Ranking minibinder variants against replication termination protein

The target was the replication termination protein of Bacillus vallismortis.

Target sequence: MKEEKRSSTGFLVKQRAFLKLYMITMTEQERLYGLKLLEVLRSEFKEIGFKPNHTEVYRSLHELLDDGILKQIKVKKEGAKLQEVVLYQFKDYEAAKLYKKQLKVELDRCKKLIEKALSDNF

Starting binder sequence: SLGVNIEGISFDELFERAVDAIQEVQKEKGYAEEDEFEVFDAAALYAQALEDEDDAALERLEKHSPSPALREGLREFRRRLQ

This is the structural model for those sequences.
């Protein structure tokens, strides 16, 4: 029996879900700034060659804002120059924790799939 | 309308090129570094306005975006498409 294509579950975790996880963790660490955002995210994966592009980073962060998980806070740099930067903070930390918990289940499943493939075939 | 032909260029490519133009202008002119989400948002709005052929929106973004890097970068992006 054929089944219709499903949009909510794929073979592996989607790139946006993966990027959102990192953005949530960086927010917990009080280091998710809008300044140099792409550079900082790319540095997390440099050793393994994963290079998220502008579109995926934008959409990931946009979804966290739209879902009410994060909010933007404009802060001014200390000193003689008053350059505003955006720091991202939690708007709904309980939702962020739930997102991470649910994503961990999916990550654990993906890990088992990859490990099985490597064990069975190499 | 502004002498721009985007036939065959995807939204994602317009977006990426707009971001690049803004960031290149910022570096070349020595403007303050931008919040990258604001750069991305301006670029996405501009790319959408290009697809919609919304000349009024294009002009608003080029004239009234909050920083010179955004305004000049979007004008440079349009010039590159011509």

All complexes described here were modelled, and every binding outcome is a prediction drawn from them rather than a measurement.

1. E34I+A44K made predicted binding much weaker than for the starting design, which remained the incumbent. Binder Glu34, in a loop, had only grazed target Leu35, while Ala44 on the binder's second helix had rested against target Tyr58. The candidate could not be placed reliably on the target. A positive charge near that tyrosine may have been unwelcome, but the two mutations were not tested separately.

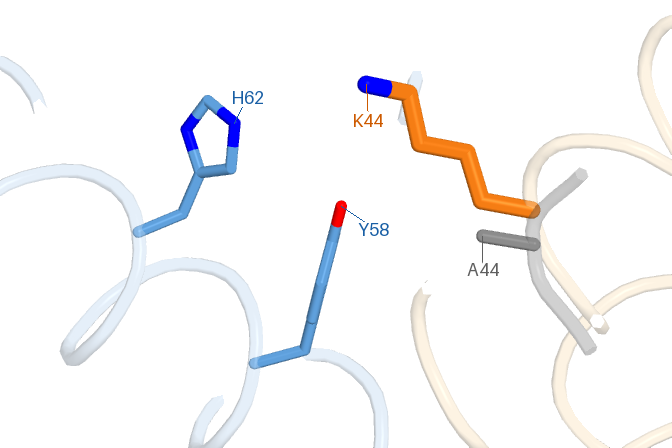
A44K beside target Tyr58 and His62, with the old side chain gray, the new one orange and the target's residues blue. In every panel, a dashed line is a polar contact in that particular model; the text counts only contacts that most of the models share.

2. E16D+E34L left predicted affinity about the same, and the incumbent stayed. On the binder's first helix, Glu16 had lain against target His54 and hydrogen-bonded to both its side chain and its backbone. Aspartate, one carbon shorter, kept only the side-chain bond. Binder Leu34 still just brushed target Leu35, and new contacts with target Met1 may have offset the losses.

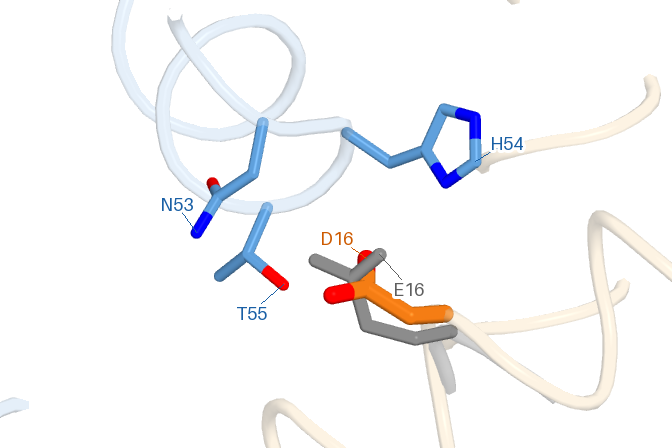
E16D with target Asn53, His54 and Thr55.

3. D41E was expected to enhance affinity, and this candidate became the incumbent. Asp41, on the binder's second helix, had touched and hydrogen-bonded to target Tyr58; glutamate kept the packing without the bond. Elsewhere, binder Asp12 gained a hydrogen bond to target Thr55, and binder Phe40 reached target Leu38. The longer side chain perhaps let the helices settle more favorably.

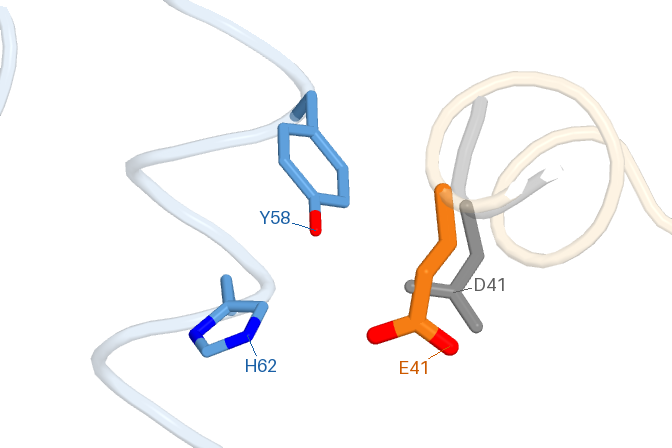
D41E next to target Tyr58 and His62.

4. F40Q was far inferior by the score and was dropped. Phe40, on the binder's second helix, had nestled against target Leu38, His54 and Tyr58, whereas glutamine gave no dependable model of the complex. Its amide may have lacked suitable partners at that depth, though one substitution could not show that the position required a ring.

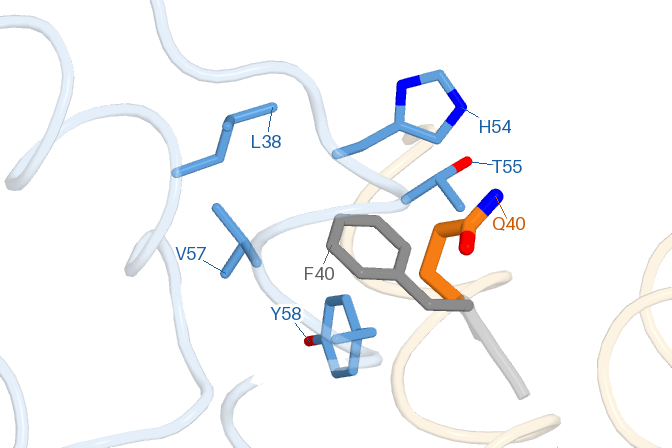
F40Q among target Leu38, His54, Thr55, Val57 and Tyr58.

5. With V19T, predicted binding was weaker, so valine was retained. Both residues met target His54 from the binder's first helix, but threonine replaces a methyl group with a hydroxyl. Binder Phe15 also lost that histidine, and binder Glu33 lost target Leu35 and Lys36. A fully nonpolar neighbor seemed to suit the histidine ring better.

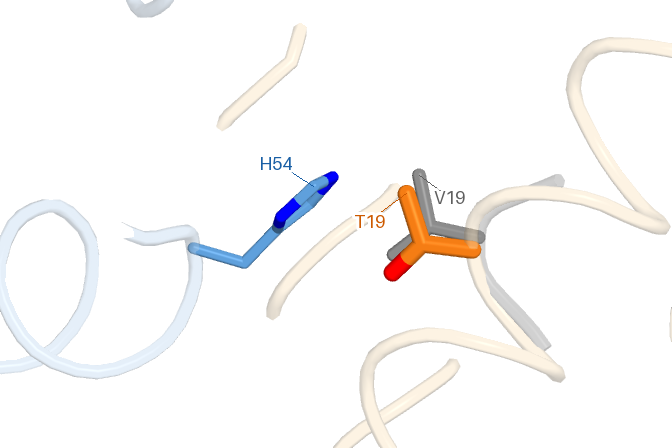
V19T beside target His54.

6. D35I+F40I was expected to reduce affinity greatly and was not kept. In the incumbent, binder loop residue Asp35 had contacted target Gly34 and Val86 and hydrogen-bonded to target Tyr88. No convincing complex emerged for the candidate. Isoleucine's side chain cannot make that bond, and it branches closer to the backbone than phenylalanine's, so either mutation could have been responsible.

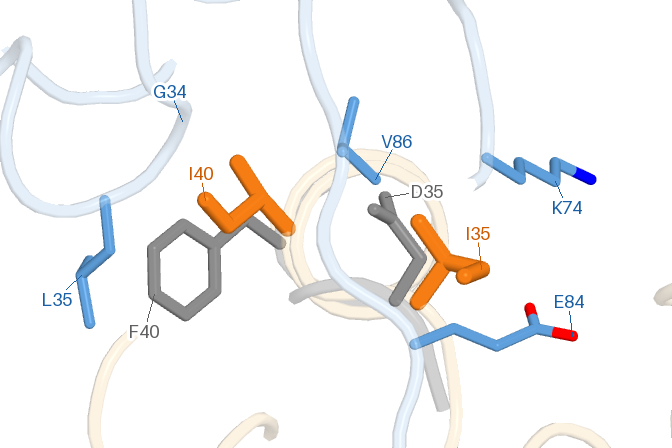
D35I+F40I near target Gly34, Leu35, Lys74, Glu84 and Val86, with the old binder laid onto the new pose.

7. E33V+E38N+F40S came out roughly level by the score, leaving the incumbent in place. Valine at binder position 33 gave up a salt bridge to target Lys36, and binder Ser40 kept only target Tyr58 among the ring's former partners. In return, binder Asn38 hydrogen-bonded to target Glu84, and binder Asp12 paired with target Arg59. The phenylalanine was thus dispensable here, possibly because the new polar contacts compensated.

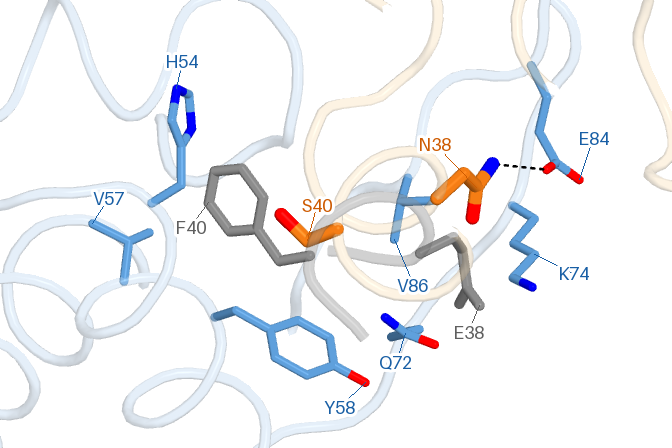
F40S+E38N with target residues including His54, Tyr58, Gln72 and Glu84.

8. Predicted binding was much weaker with V39A+R60E+P66N, which was set aside. These binder positions lay in the second helix, the third helix and a loop, respectively, and none touched the target consistently before or after. The mixed gains and losses elsewhere did not explain the result; an effect on the binder's own fold was one possibility.

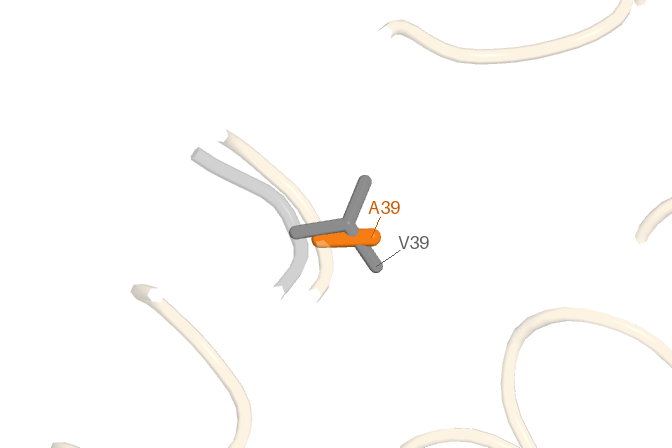
V39A, with no target residue close enough to be drawn.

9. E34I+F40M+D52R was superior by the score, and all three mutations were carried forward. Binder Met40, flexible and nonpolar, stayed against target His54 and Tyr58 but did not reach target Leu38. Binder Ile34 hardly met target Leu35, and binder Arg52 had no lasting target contact. Meanwhile, binder Asp12 traded its bond to target Thr55 for a salt bridge with target Arg59, and binder Glu16 gained a bond to the backbone of target His54. No single mutation could be credited.

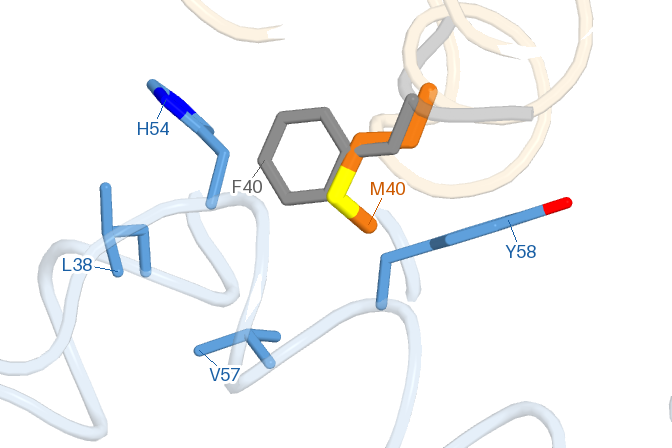
F40M among target Leu38, His54, Val57 and Tyr58.

10. E16D+F37L was expected to reduce affinity sharply, so the incumbent stood. Binder Glu16 had hydrogen-bonded to target His54 and Thr55, and Phe37, on the binder's second helix, had filled a largely hydrophobic patch of target Tyr58, Leu61, His62 and Leu65. The candidate's placement was too uncertain to interpret. Since E16D had been tolerated in candidate 2, loss of the ring was the likelier cause, although the backgrounds differed.

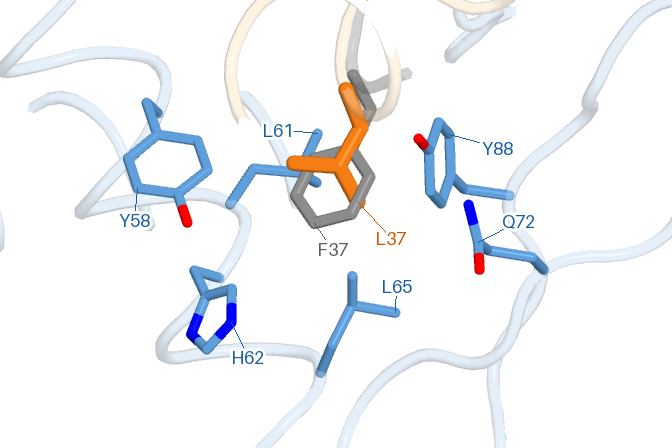
F37L with target residues including Tyr58, Leu61, His62 and Leu65.

11. By the score, D35I+M40V was far inferior, and it was discarded. Binder Asp35 had sat against target Gly34 and Val86, and binder Met40 against target His54 and Tyr58; the new pair yielded no trustworthy complex. Like candidate 6, it combined loss of the aspartate with a beta-branched residue at position 40, leaving the two effects entangled.

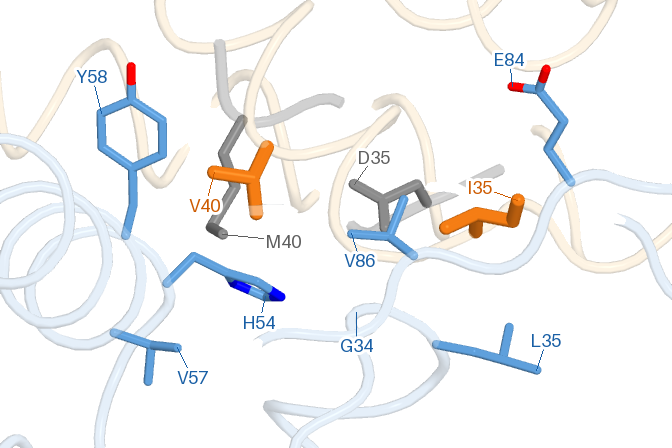
D35I+M40V with target residues including Gly34, His54, Tyr58 and Val86.

12. D35A+E36S+F37Y gave far weaker predicted binding and was rejected. Glu36, at the start of the binder's second helix, had hydrogen-bonded to the backbone of target Lys36, Leu37 and Leu38. A target helix begins there, and the free amide groups at such a site typically welcome a carboxylate. Serine lacks that charge and reach, while tyrosine at binder position 37 might have crowded the hydrophobic patch. Without a reliable model, neither effect could be separated from the loss of binder Asp35.

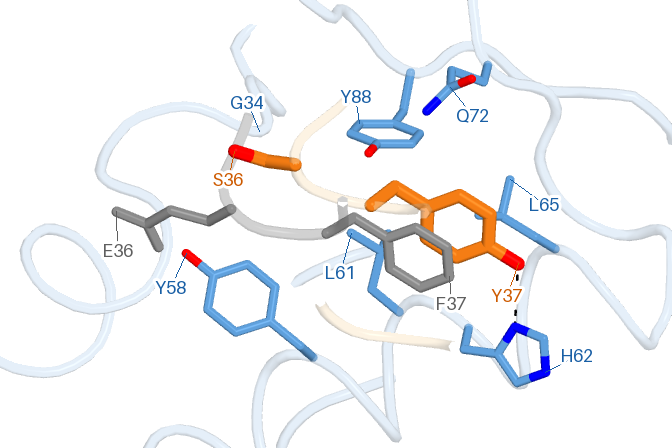
F37Y+E36S with target residues including Gly34, Tyr58, Leu61, His62 and Leu65.

13. F15V+A44Y gave stronger predicted binding and became the incumbent. Phe15, on the binder's first helix, had covered target His54, Thr55 and Tyr58, whereas valine merely skimmed the first two. Binder Ala44 had reached only target Tyr58, but tyrosine spread across target Thr55, Tyr58 and Arg59 and hydrogen-bonded to the arginine. Binder Phe11 and Asp12 also gained contacts with target Thr55. The smaller valine may have made room for a ring arriving from the other helix, though neither mutation was tested alone.

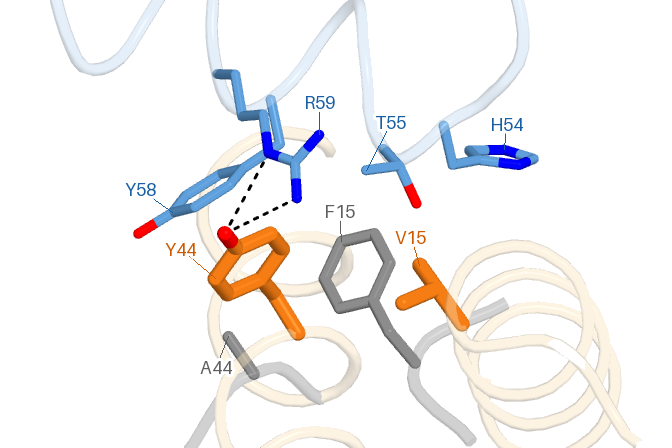
A44Y+F15V beside target His54, Thr55, Tyr58 and Arg59.

14. A32D+I34A+E36L was inferior by the score and went no further. Binder loop positions 32 and 34 had little or no target contact in either form. Binder Leu36 touched target Leu38 but lost all the glutamate's hydrogen bonds to the target backbone. Hydrophobic contact was apparently a poor exchange for those bonds.

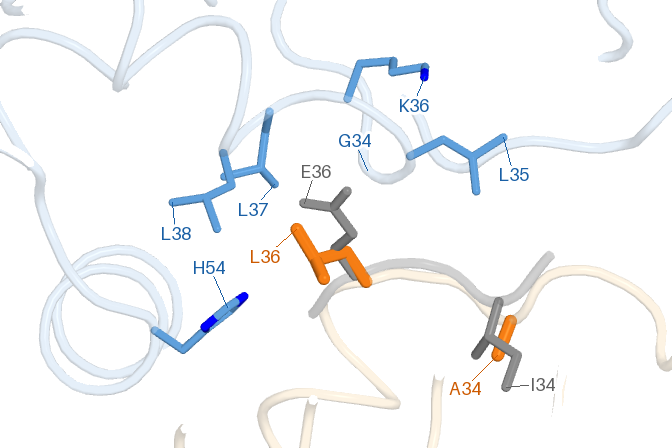
E36L+I34A with target Gly34 through Leu38 and His54.

15. For A32T+E41L, predicted binding was much weaker, and the incumbent held. Binder Ala32 had made no persistent target contact, but in the incumbent, binder Glu41 both leaned on and hydrogen-bonded to target Tyr58. The candidate found no well-defined position on the target. Suspicion fell mainly on leucine, whose side chain cannot accept a bond from the tyrosine hydroxyl.

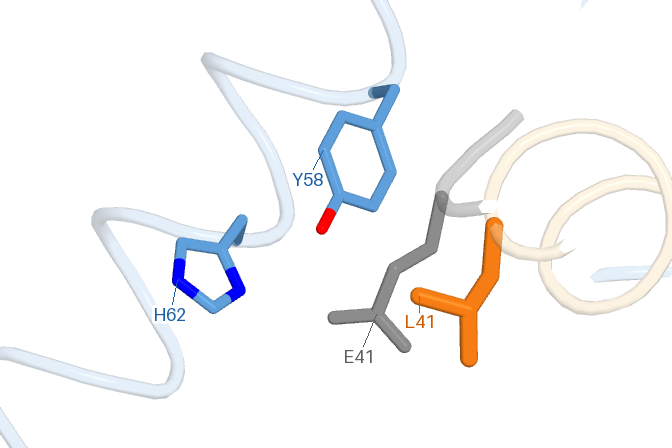
E41L next to target Tyr58 and His62.

16. E16D+F37L+Y44F was expected to reduce affinity greatly and was not adopted. Binder Asp16 kept its hydrogen bonds to target His54 but lost the packing. Binder Leu37 still met target Tyr58 and Leu61 but fell short of His62 and Leu65. Binder Phe44 preserved the ring's contacts yet, lacking a hydroxyl, lost the bond to target Arg59. Each shortened side chain gave something up, so all three may have contributed.

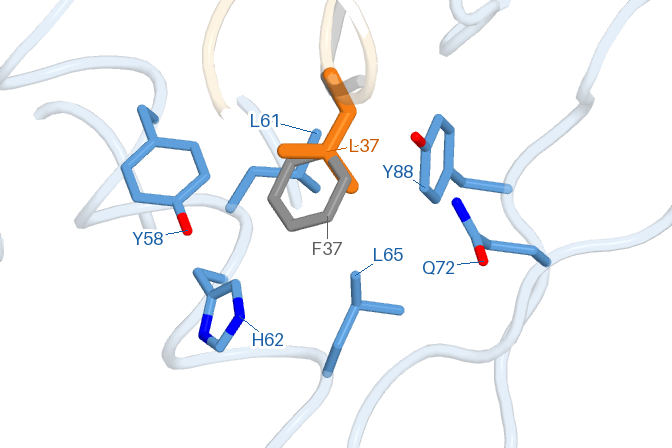
F37L among target Tyr58, Leu61, His62, Leu65, Gln72 and Tyr88.

17. V19S+A32L+E36Y proved far inferior by the score, and the incumbent remained. Binder Ser19 nearly lost touch with target His54, while binder Leu32 picked up target Gln83. Binder Tyr36 lay against target Leu37, Leu38, Val57 and Tyr58 and bonded to the backbone of target His54, but forfeited the bonds to target Lys36 through Leu38. The added contacts seemingly could not repay losses resembling those of candidates 5 and 14.

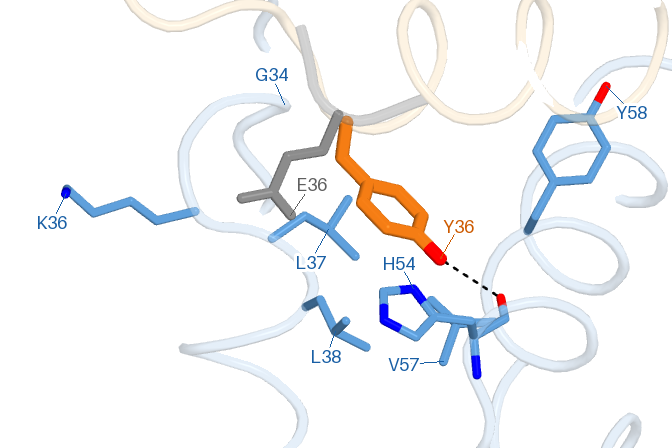
E36Y with target residues including Lys36, Leu37, Leu38, His54 and Tyr58.

18. E36T+M40N weakened predicted binding and was not carried forward. Binder Thr36 bonded to the backbone of target Gly34, Lys36 and Leu37, but missed Leu38 and carried no charge. Binder Asn40 gained a hydrogen bond to target His54 and lost target Val57, while binder Glu16 lost its bonds to that histidine. The rearranged polar network was presumably less favorable.

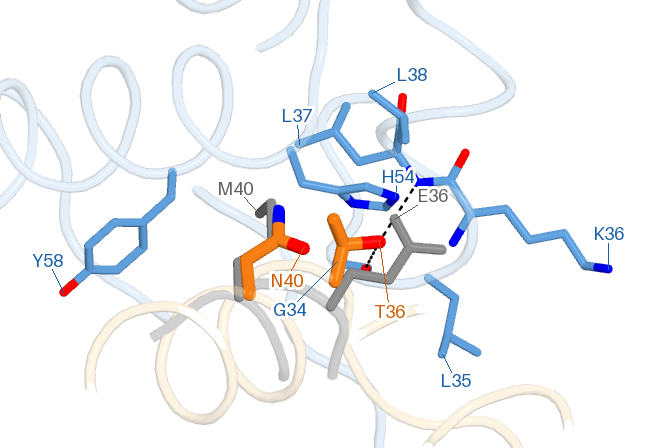
E36T+M40N with target Gly34 through Leu38, His54 and Tyr58.

The best design overall was candidate 13, carrying F15V+E34I+F40M+D41E+A44Y+D52R. It was far superior to the starting design by the score, and its interface was predicted with confidence.

Final binder sequence: SLGVNIEGISFDELVERAVDAIQEVQKEKGYAEIDEFEVMEAAYLYAQALEREDDAALERLEKHSPSPALREGLREFRRRLQ

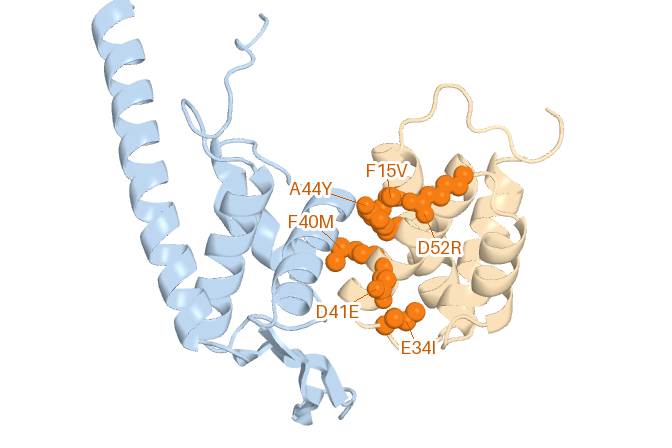
The whole final complex, with the target pale blue, the binder pale orange and the side chains that differ from the start as orange spheres.

The predictions favored a binder whose second helix surrounded target Tyr58. On that helix they preferred phenylalanine at 37 to extend to target Leu61, His62 and Leu65, glutamate at 41, and tyrosine at 44, paired with valine at 15, to reach target Thr55 and Arg59. Binder position 40 followed no simple rule: methionine featured in the best design, phenylalanine and, in one combination, serine were tolerated, and glutamine was not.

Around that core, they favored glutamate at binder position 36 to bond with the backbone of target Lys36 through Leu38, alongside binder Asp35. On the binder's first helix, Phe11, Asp12, Glu16 and a nonpolar Val19 supplied packing and hydrogen bonds to target Asn53 through Thr55.

The predictions argued against polar residues at binder position 19, replacement of the acids at 35 and 36, leucine or tyrosine at 37, beta-branched residues or amides at 40, leucine at 41 and lysine at 44. Most of these warnings came from combined mutations, and even changes away from the interface could be costly.